# Designing a minibinder for a cyanobacterial SRPBCC protein

How does a small protein cover a greasy surface that has charges along its rim? This site on an SRPBCC domain-containing protein from Cyanophyceae presents phenylalanine, tryptophan, leucine and valine side chains, bordered by arginine, lysine and neutral polar groups. Burying nonpolar surface is generally favorable, but stripping water from a polar group is costly unless it finds a new partner.

The target sequence is: MLVRDYHTDIVINAPIQEVWAHLTDFSTYPEWNPVLGWIKGDFQVNGQIQMFVKPLDRSFYATLKRFKSPEVLAWVGVQVAPWFLSGEHYYRLEALNAHSTQLFHGEYFRGLASVFIKRTTLKDMEKTFVQHNQLLKERVEHG

The starting binder, 63 residues with three helices, is: MEDIDMDDDEAEEVLIKLIKNDKNREKIKKELEELYKKFETGDDEERKRILRKFMEVIKSYLS

Structure prediction before any mutation:
């Protein structure tokens, strides 16, 4: 039941389907994404994916848990065991109107080891997610 | 649970080293699993002691 988390959001002035198309155009991540240098794998629910996490300078495996166009993308990565440390990384889109979308973007670190993650580290990760969101917005709106 | 009576910088550094290093993961998992069983049933003070022991175990495999 131990959890440490952070959550961000942003309004992107584009239709939800267009935001979703850019968010899920995974081959472009090396060009713009400050969180994930690349991501690849089996993009089906319960599929195995692999990603390069720039802040950690290392790749990790995760399991895709939710993938429902155009609304939600989420995966879970496990270190050692789920009771020790898991990270759930999620994106959720909500249409505000036909031309505007709100993106929610966050992560839950669950498990006993989550208490070892400093609050300042969580704030730094949150800032990187804010940067991610702004770069995605710029790419969608100008792109 | 936030007050573990440990150096926050050191504890996080050990966790990051573990995350970046796959060596000995199964041995680490086995040892930590026994401590986790005790963690689940312990009071707050016992849980703090077990978390410190978790770090000691992880350090022993990373040294």
């Amino acid at each position: 039941m131990l959890v440490r988390d952070y959550h961000t959001d942003i309004v992107i002035n584009a239709p939800i389907q267009e935001v979703w198309a850019h968010l899920t155009d995974f081959s472009t991540y090396p060009e713009w994404n400050p969180v994930l240098g690349w991501i690849k794998g089996d993009f089906q629910v319960n599929g195995q994916i692999q990603m390069f996490v720039k802040p950690l300078d290392r790749s990790f495996y995760a399991t895709l848990k939710r993938f429902k166009s155009p609304e939600v993308l989420a995966w879970v990565g496990v270190q050692v065991a789920p009771w020790f440390l898991s990270g759930e990384h999620y994106y959720r889109l909500e249409a505000l109107n036909a031309h505007s979308t709100q993106l929610f973007h966050g992560e839950y670190f669950r498990g006993l080891a989550s208490v070892f993650i400093k609050r300042t580290t969580l704030k730094d990760m949150e800032k990187t997610f804010v940067q991610h969101n702004q770069l995605l917005k710029e790419r969608v709106e100008h792109g | 649970m936030e007050d573990i009576d440990m150096d926050d910088d050191e504890a996080e550094e050990v966790l990051i080293k573990l995350i970046k290093n796959d060596k000995n993961r199964e041995k680490i998992k086995k040892e930590l699993e026994e401590l986790y069983k005790k963690f689940e049933t312990g009071d707050d003070e016992e849980r703090k002691r077990i978390l410190r022991k978790f770090m000691e175990v992880i350090k022993s495999y990373l040294s």

All structures and binding effects here, however plausible, are computed predictions and have not been measured. Each variant is made from the best design so far, called the incumbent, and compared with it. Substitutions always refer to the binder.

## K20E+F39M

Binder K20, in helix 1, lies against target R58, while binder F39, in helix 2, touches target L112. Does K20E+F39M confer improved recognition of the target?

Result: No, predicted recognition worsens. Binder E20 forms a salt bridge with target R58 and M39 still meets target L112, but binder L15 and I58 lose touch with target F84. The new charge pair may not repay the lost packing, though neither substitution can be blamed alone.

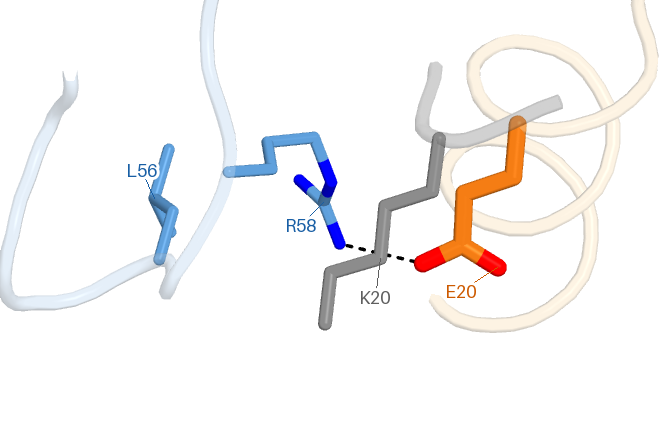
K20E beside target L56 and R58, with the old side chain gray, the new one orange and target residues blue. Each close-up shows one of several predicted models, with close polar atoms joined by dashes; a bond that most other predictions lack is treated as absent in the text.

## E12D

Binder E12, in helix 1, forms a salt bridge with target K118 and hydrogen bonds to that residue's backbone and to target T121. Does binding get worse or better with E12D?

Result: Worse, the prediction says. Aspartate keeps the hydrogen bonds but loses the salt bridge and the packing against target T121, probably because it is one carbon shorter.

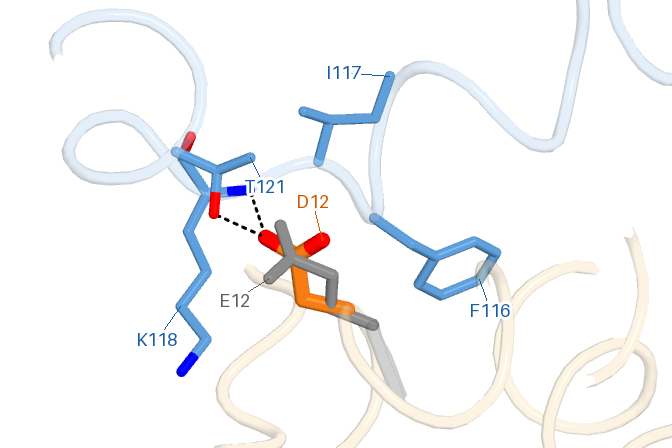
E12D with target F116, I117, K118 and T121.

## K20L

Binder K20 places a positive side chain against target R58, which is also positive. Should you prioritize K20L when choosing which binders to make?

Result: Yes, prioritize it; predicted binding rises. Leucine rests against target R58, and its backbone gains a hydrogen bond to that arginine. It plausibly removes repulsion while keeping nonpolar contact. This variant becomes the incumbent.

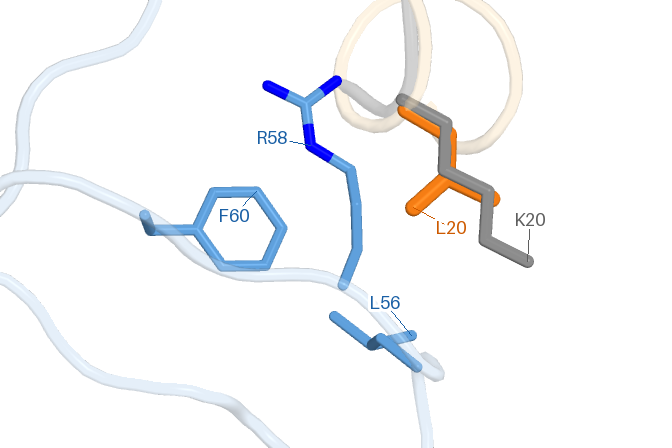
K20L with target L56, R58 and F60.

## M1D

Binder M1 begins the N-terminal loop and has no lasting contact with the target in the incumbent. Should M1D be avoided?

Result: No, it boosts predicted binding. Aspartate makes no lasting contact either, so local interactions do not explain the gain. Elsewhere, binder L15, L51 and R52 pick up target A113, L112 and F116, respectively. M1D is carried forward with K20L.

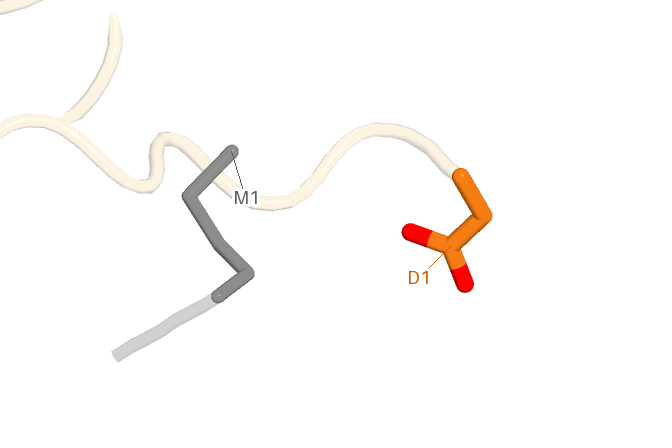
M1D, with the old binder laid onto the new pose and no target residue close enough to draw.

## A11G+E12D

In helix 1, binder A11 touches target F116, while E12 lies along target F116, I117 and K118 and bonds with target K118 and T121. Is A11G+E12D a stronger or weaker binder than the incumbent?

Result: Far weaker, as modelled. Glycine only grazes target F116, the binder shifts, and binder positions 9 and 12 lose their salt bridges to target K118. Glycine's flexibility and lack of a side chain may compound the shorter reach of aspartate.

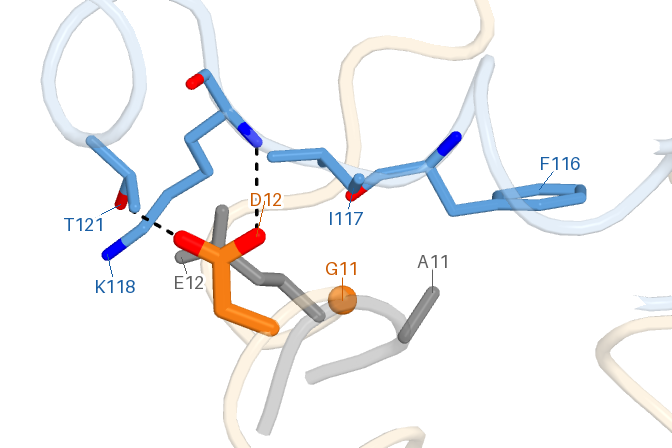
A11G+E12D with target F116, I117, K118 and T121.

## I19F

Binder I19, in helix 1, nestles among target F60, Q79 and L85. How does I19F affect recognition of the target?

Result: Predicted recognition suffers greatly. Phenylalanine keeps those neighbors and adds a hydrogen bond from its backbone to target R58, so the contacts offer little explanation. The ring may be too bulky to sit comfortably.

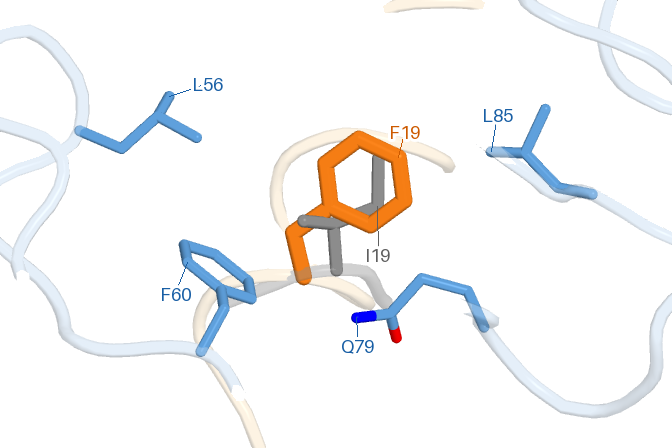
I19F with target L56, F60, Q79 and L85.

## N21S+Y36K

Binder N21, in the loop after helix 1, only brushes target R58. Binder Y36, in helix 2, contacts target W83 and L112. Does N21S+Y36K confer improved recognition?

Result: Yes, predicted recognition improves. Serine remains marginal, and lysine keeps contact with target W83 but not L112. Nearby, binder E33 now touches target W83 and hydrogen bonds to it, which may account for the gain. The substitutions are not tested separately, and both enter the incumbent.

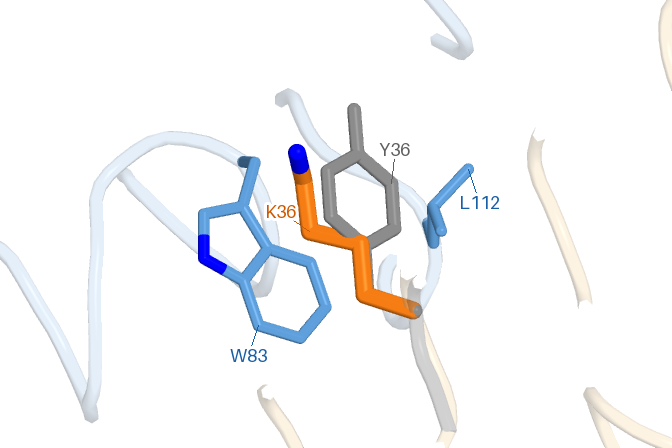
Y36K with target W83 and L112.

## L32Y

Binder L32, in helix 2, sits against the nonpolar cluster of target V80, W83 and F84. Can you tell whether binding gets worse or better with L32Y?

Result: Much worse, by prediction. The variant cannot be placed reliably on the target, so its contacts are unknown. A space suited to leucine may not accommodate a larger ring with a polar hydroxyl.

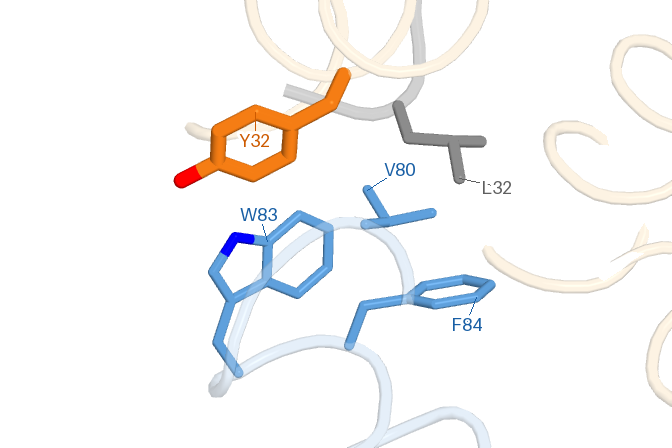
L32Y with target V80, W83 and F84.

## E12Y+M55L

Binder E12 touches target F116 and K118 and hydrogen bonds to target T121 and the K118 backbone. Binder M55, in helix 3, contacts target F84 and F116. Should you prioritize E12Y+M55L?

Result: No, deprioritize it; predicted binding falls sharply. Tyrosine lies against target I117, K118 and T121 without the hydrogen bonds, and leucine reaches only target F116. Lost polar anchoring and reduced packing could both contribute.

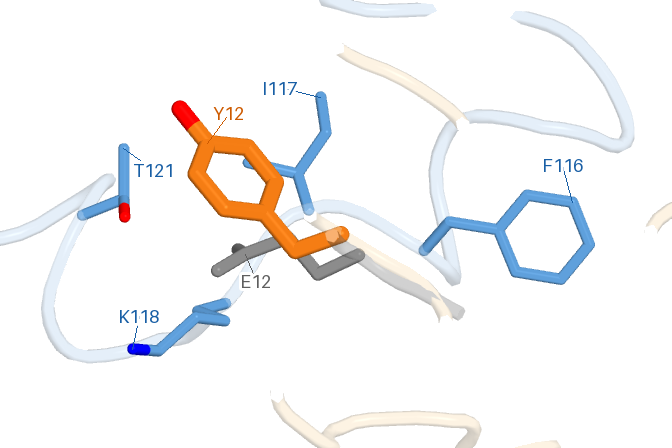
E12Y with target F116, I117, K118 and T121.

## L20D

In the incumbent, binder L20 touches target L56, and its backbone hydrogen bonds to target R58. Should L20D be avoided?

Result: Yes, predicted binding drops steeply. Aspartate gains a salt bridge to target R58 but gives up target L56, and the backbone bonds from binder positions 19 and 20 to the arginine disappear. Together with the earlier variants, this suggests that position 20 is better served by a nonpolar side chain than by either charge.

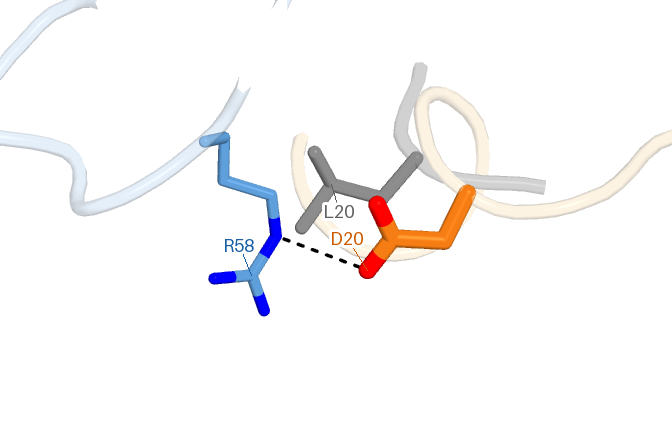
L20D with target R58, the old binder laid onto the new pose.

## I4P+L18D

Binder I4, in the N-terminal loop, has no persistent target contact, while L18, in helix 1, leans on target F84. Is I4P+L18D stronger or weaker than the incumbent?

Result: Much weaker, according to the prediction. No dependable bound arrangement emerges. Placing a carboxylate against a phenylalanine is a likely cost, although an effect of the proline cannot be excluded.

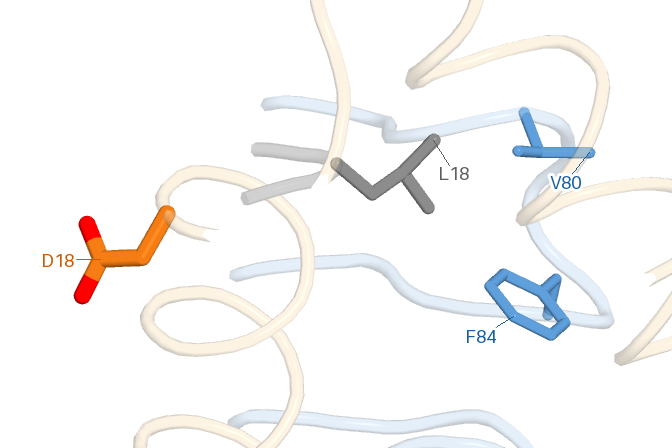
L18D with target V80 and F84, the variant laid onto the earlier design's pose.

## I4M+E12K

Binder I4 has no regular partner on the target, whereas E12 hydrogen bonds to target T121 and the backbone of target K118. What does I4M+E12K do to recognition?

Result: Predicted recognition suffers badly, and the binder's placement becomes uncertain. Lysine cannot accept hydrogen bonds as glutamate does, and it would bring positive charge near target K118. That is a plausible cause, but the methionine's share is unknown.

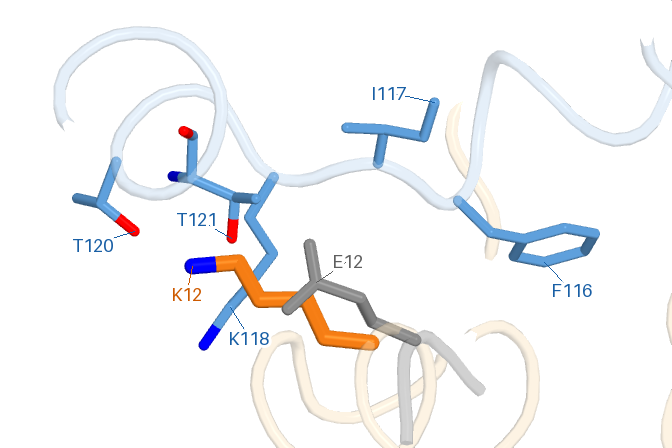
E12K with target F116, I117, K118, T120 and T121, the variant laid onto the earlier design's pose.

## L51W

Binder L51, in helix 3, contacts target L112 and F116. Does L51W improve recognition of the target?

Result: No, predicted recognition worsens greatly. Tryptophan keeps target F116 but trades target L112 for V115. Its broad ring probably cannot settle where leucine does, a reminder that nonpolar surfaces must also match in shape.

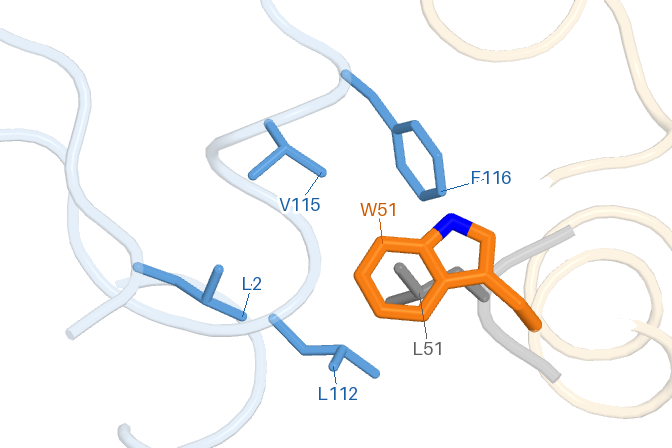
L51W with target L2, L112, V115 and F116.

## I19V

Binder I19 touches target F60, Q79 and L85, and its backbone now hydrogen bonds to target R58. Does binding get worse or better with I19V?

Result: Most likely neither; predicted binding is about the same. Valine loses target L85 but preserves the other interactions, and binder L20 gains packing against target R58. A slightly smaller branched side chain seems tolerable. The incumbent keeps I19.

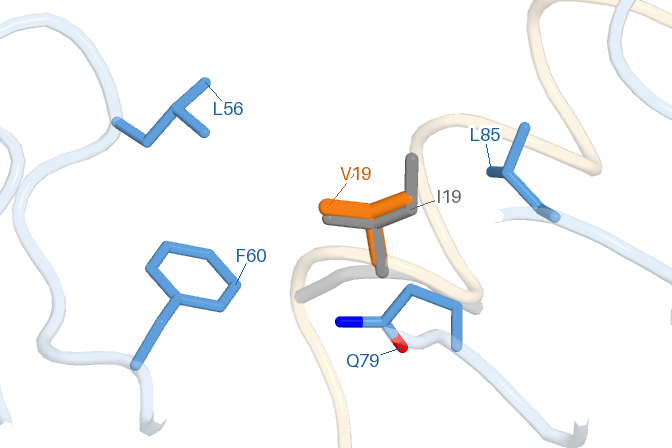
I19V with target L56, F60, Q79 and L85.

## I19E+L20K

At the end of helix 1, binder I19 and L20 together cover target L56, F60, Q79 and L85, and their backbones bond to target R58. Should you prioritize I19E+L20K?

Result: No; computed binding falls a long way. Glutamate touches target F60 and hydrogen bonds to target Q79, but lysine puts like charge beside target R58. Contact with target L56 and L85 is lost, as are those backbone bonds. Repulsion and the cost of burying charge may both matter.

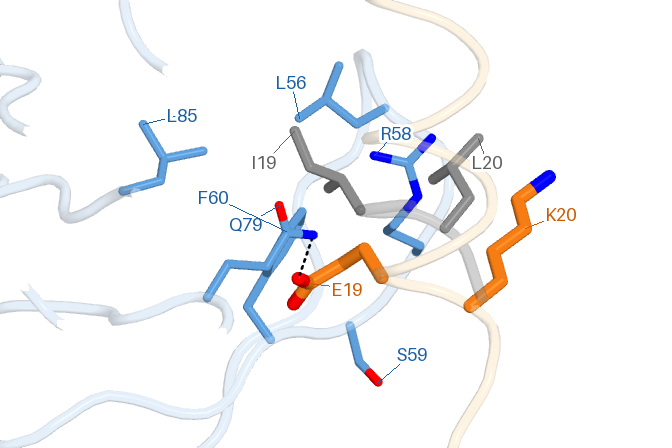
I19E+L20K with target L56, R58, S59, F60, Q79 and L85.

## S21T

Binder S21, in the loop after helix 1, makes only glancing contact with target R58. Should S21T be avoided?

Result: Not necessarily; it is predicted to be neutral. Threonine is just as peripheral, so its extra methyl group presumably has little to act on. The incumbent keeps S21.

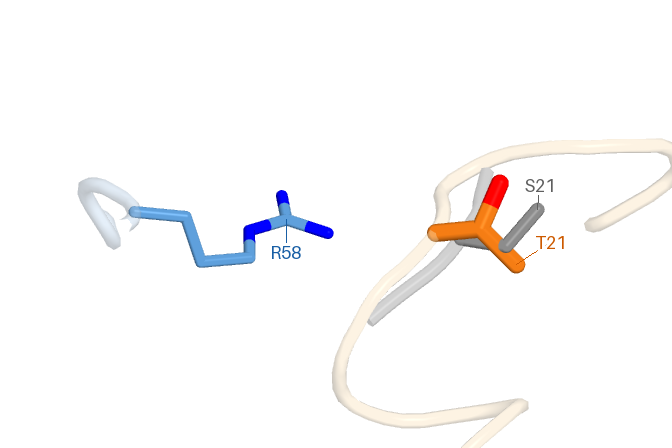
S21T with target R58.

## R25Q+Y61R

Binder R25, in helix 2, hydrogen bonds to target Q79, while Y61, in helix 3, has no sustained target contact. Is R25Q+Y61R stronger or weaker than the incumbent?

Result: Weaker, as modelled. Glutamine keeps the bond to target Q79, touches target V80 and bonds to its backbone, while binder R61 finds no lasting partner. However, binder L18 loses target F84, L32 loses target V80, and I19 loses its backbone bond to target R58. These losses may outweigh the gains, and either substitution could be responsible.

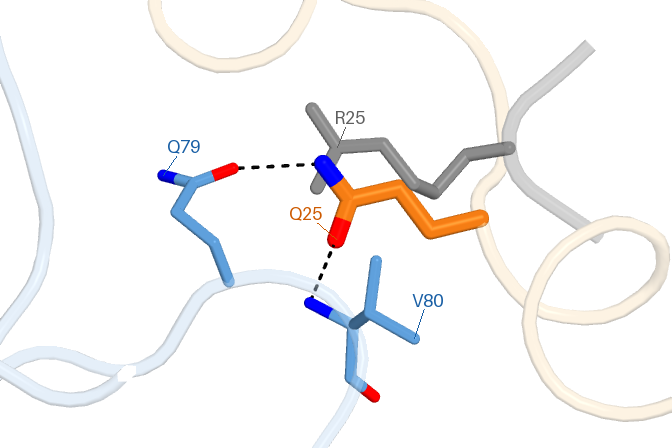
R25Q with target Q79 and V80.

## E33R+K36R

Binder E33 and K36, about a turn apart in helix 2, both touch target W83, and E33 also hydrogen bonds to it. What is the effect of E33R+K36R on recognition?

Result: Predicted recognition suffers severely. Binder R36 stays against target W83, but R33 hardly reaches it and the hydrogen bond is gone. Arginine cannot accept a bond from the tryptophan's ring NH, which offers a likely reason, although the two substitutions are not separated.

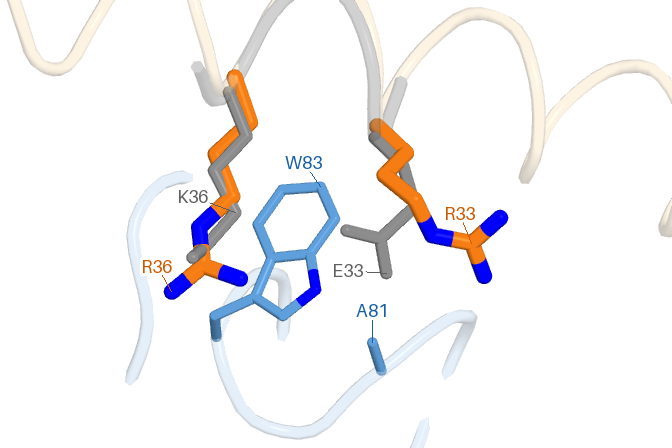
E33R+K36R with target A81 and W83.

## E12L+L51D

Binder E12 hydrogen bonds to target T121 and the backbone of target K118, while binder L51 covers target L112 and F116. Does E12L+L51D confer improved recognition?

Result: No, predicted recognition worsens greatly, leaving no trustworthy model of the complex. Either change could be costly: leucine's side chain cannot hydrogen bond, and aspartate would face a nonpolar patch.

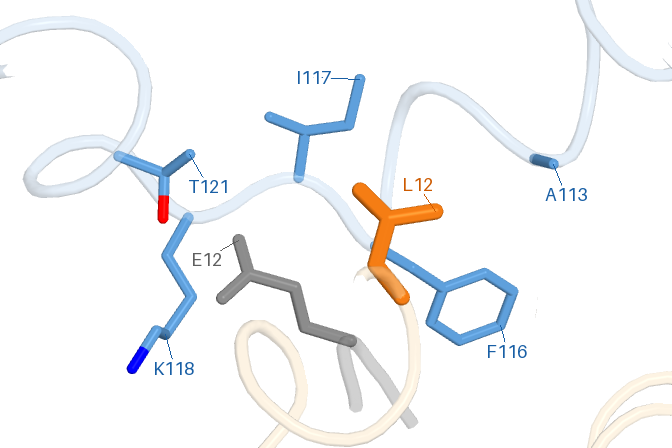
E12L with target A113, F116, I117, K118 and T121, the variant laid onto the earlier design's pose.

## M1D+K20L+N21S+Y36K

The best design overall carries these four substitutions. It is predicted to bind far better than the starting design, and its interface is modelled with confidence.

Its sequence is: DEDIDMDDDEAEEVLIKLILSDKNREKIKKELEELKKKFETGDDEERKRILRKFMEVIKSYLS

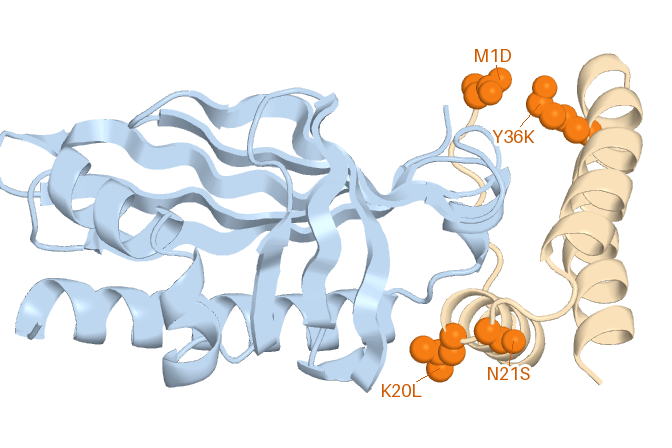
The whole final complex, with the target pale blue, the binder pale orange and side chains that differ from the start as orange spheres.

## What this target wants from a binder

The predictions favor a closely fitted nonpolar center. Binder L18, L32, F54, M55 and I58 surround target F84, while binder A11, F39 and L51 help cover target L112 and F116. Moderately sized aliphatic side chains suit the positions where size is varied: isoleucine or valine at binder position 19, and leucine at 32 and 51. The aromatic replacement tried at each is strongly disfavored.

At the rim, the predictions favor glutamate at binder position 12, long enough to engage target K118 and T121, and leucine at position 20, near target L56 and R58. Binder E33 and K36 suit target W83, although that evidence comes from paired substitutions. Aspartate is favored at binder position 1 for reasons the contacts leave unclear, and position 21 accepts serine or threonine.

The predictions argue against shortening or replacing binder E12 and, on the evidence of paired changes, against putting acids at binder positions 18, 19 or 51. They also discourage trading leucine at position 20 for a salt bridge to target R58, since a new charge pair must be weighed against the packing and backbone bonds it displaces.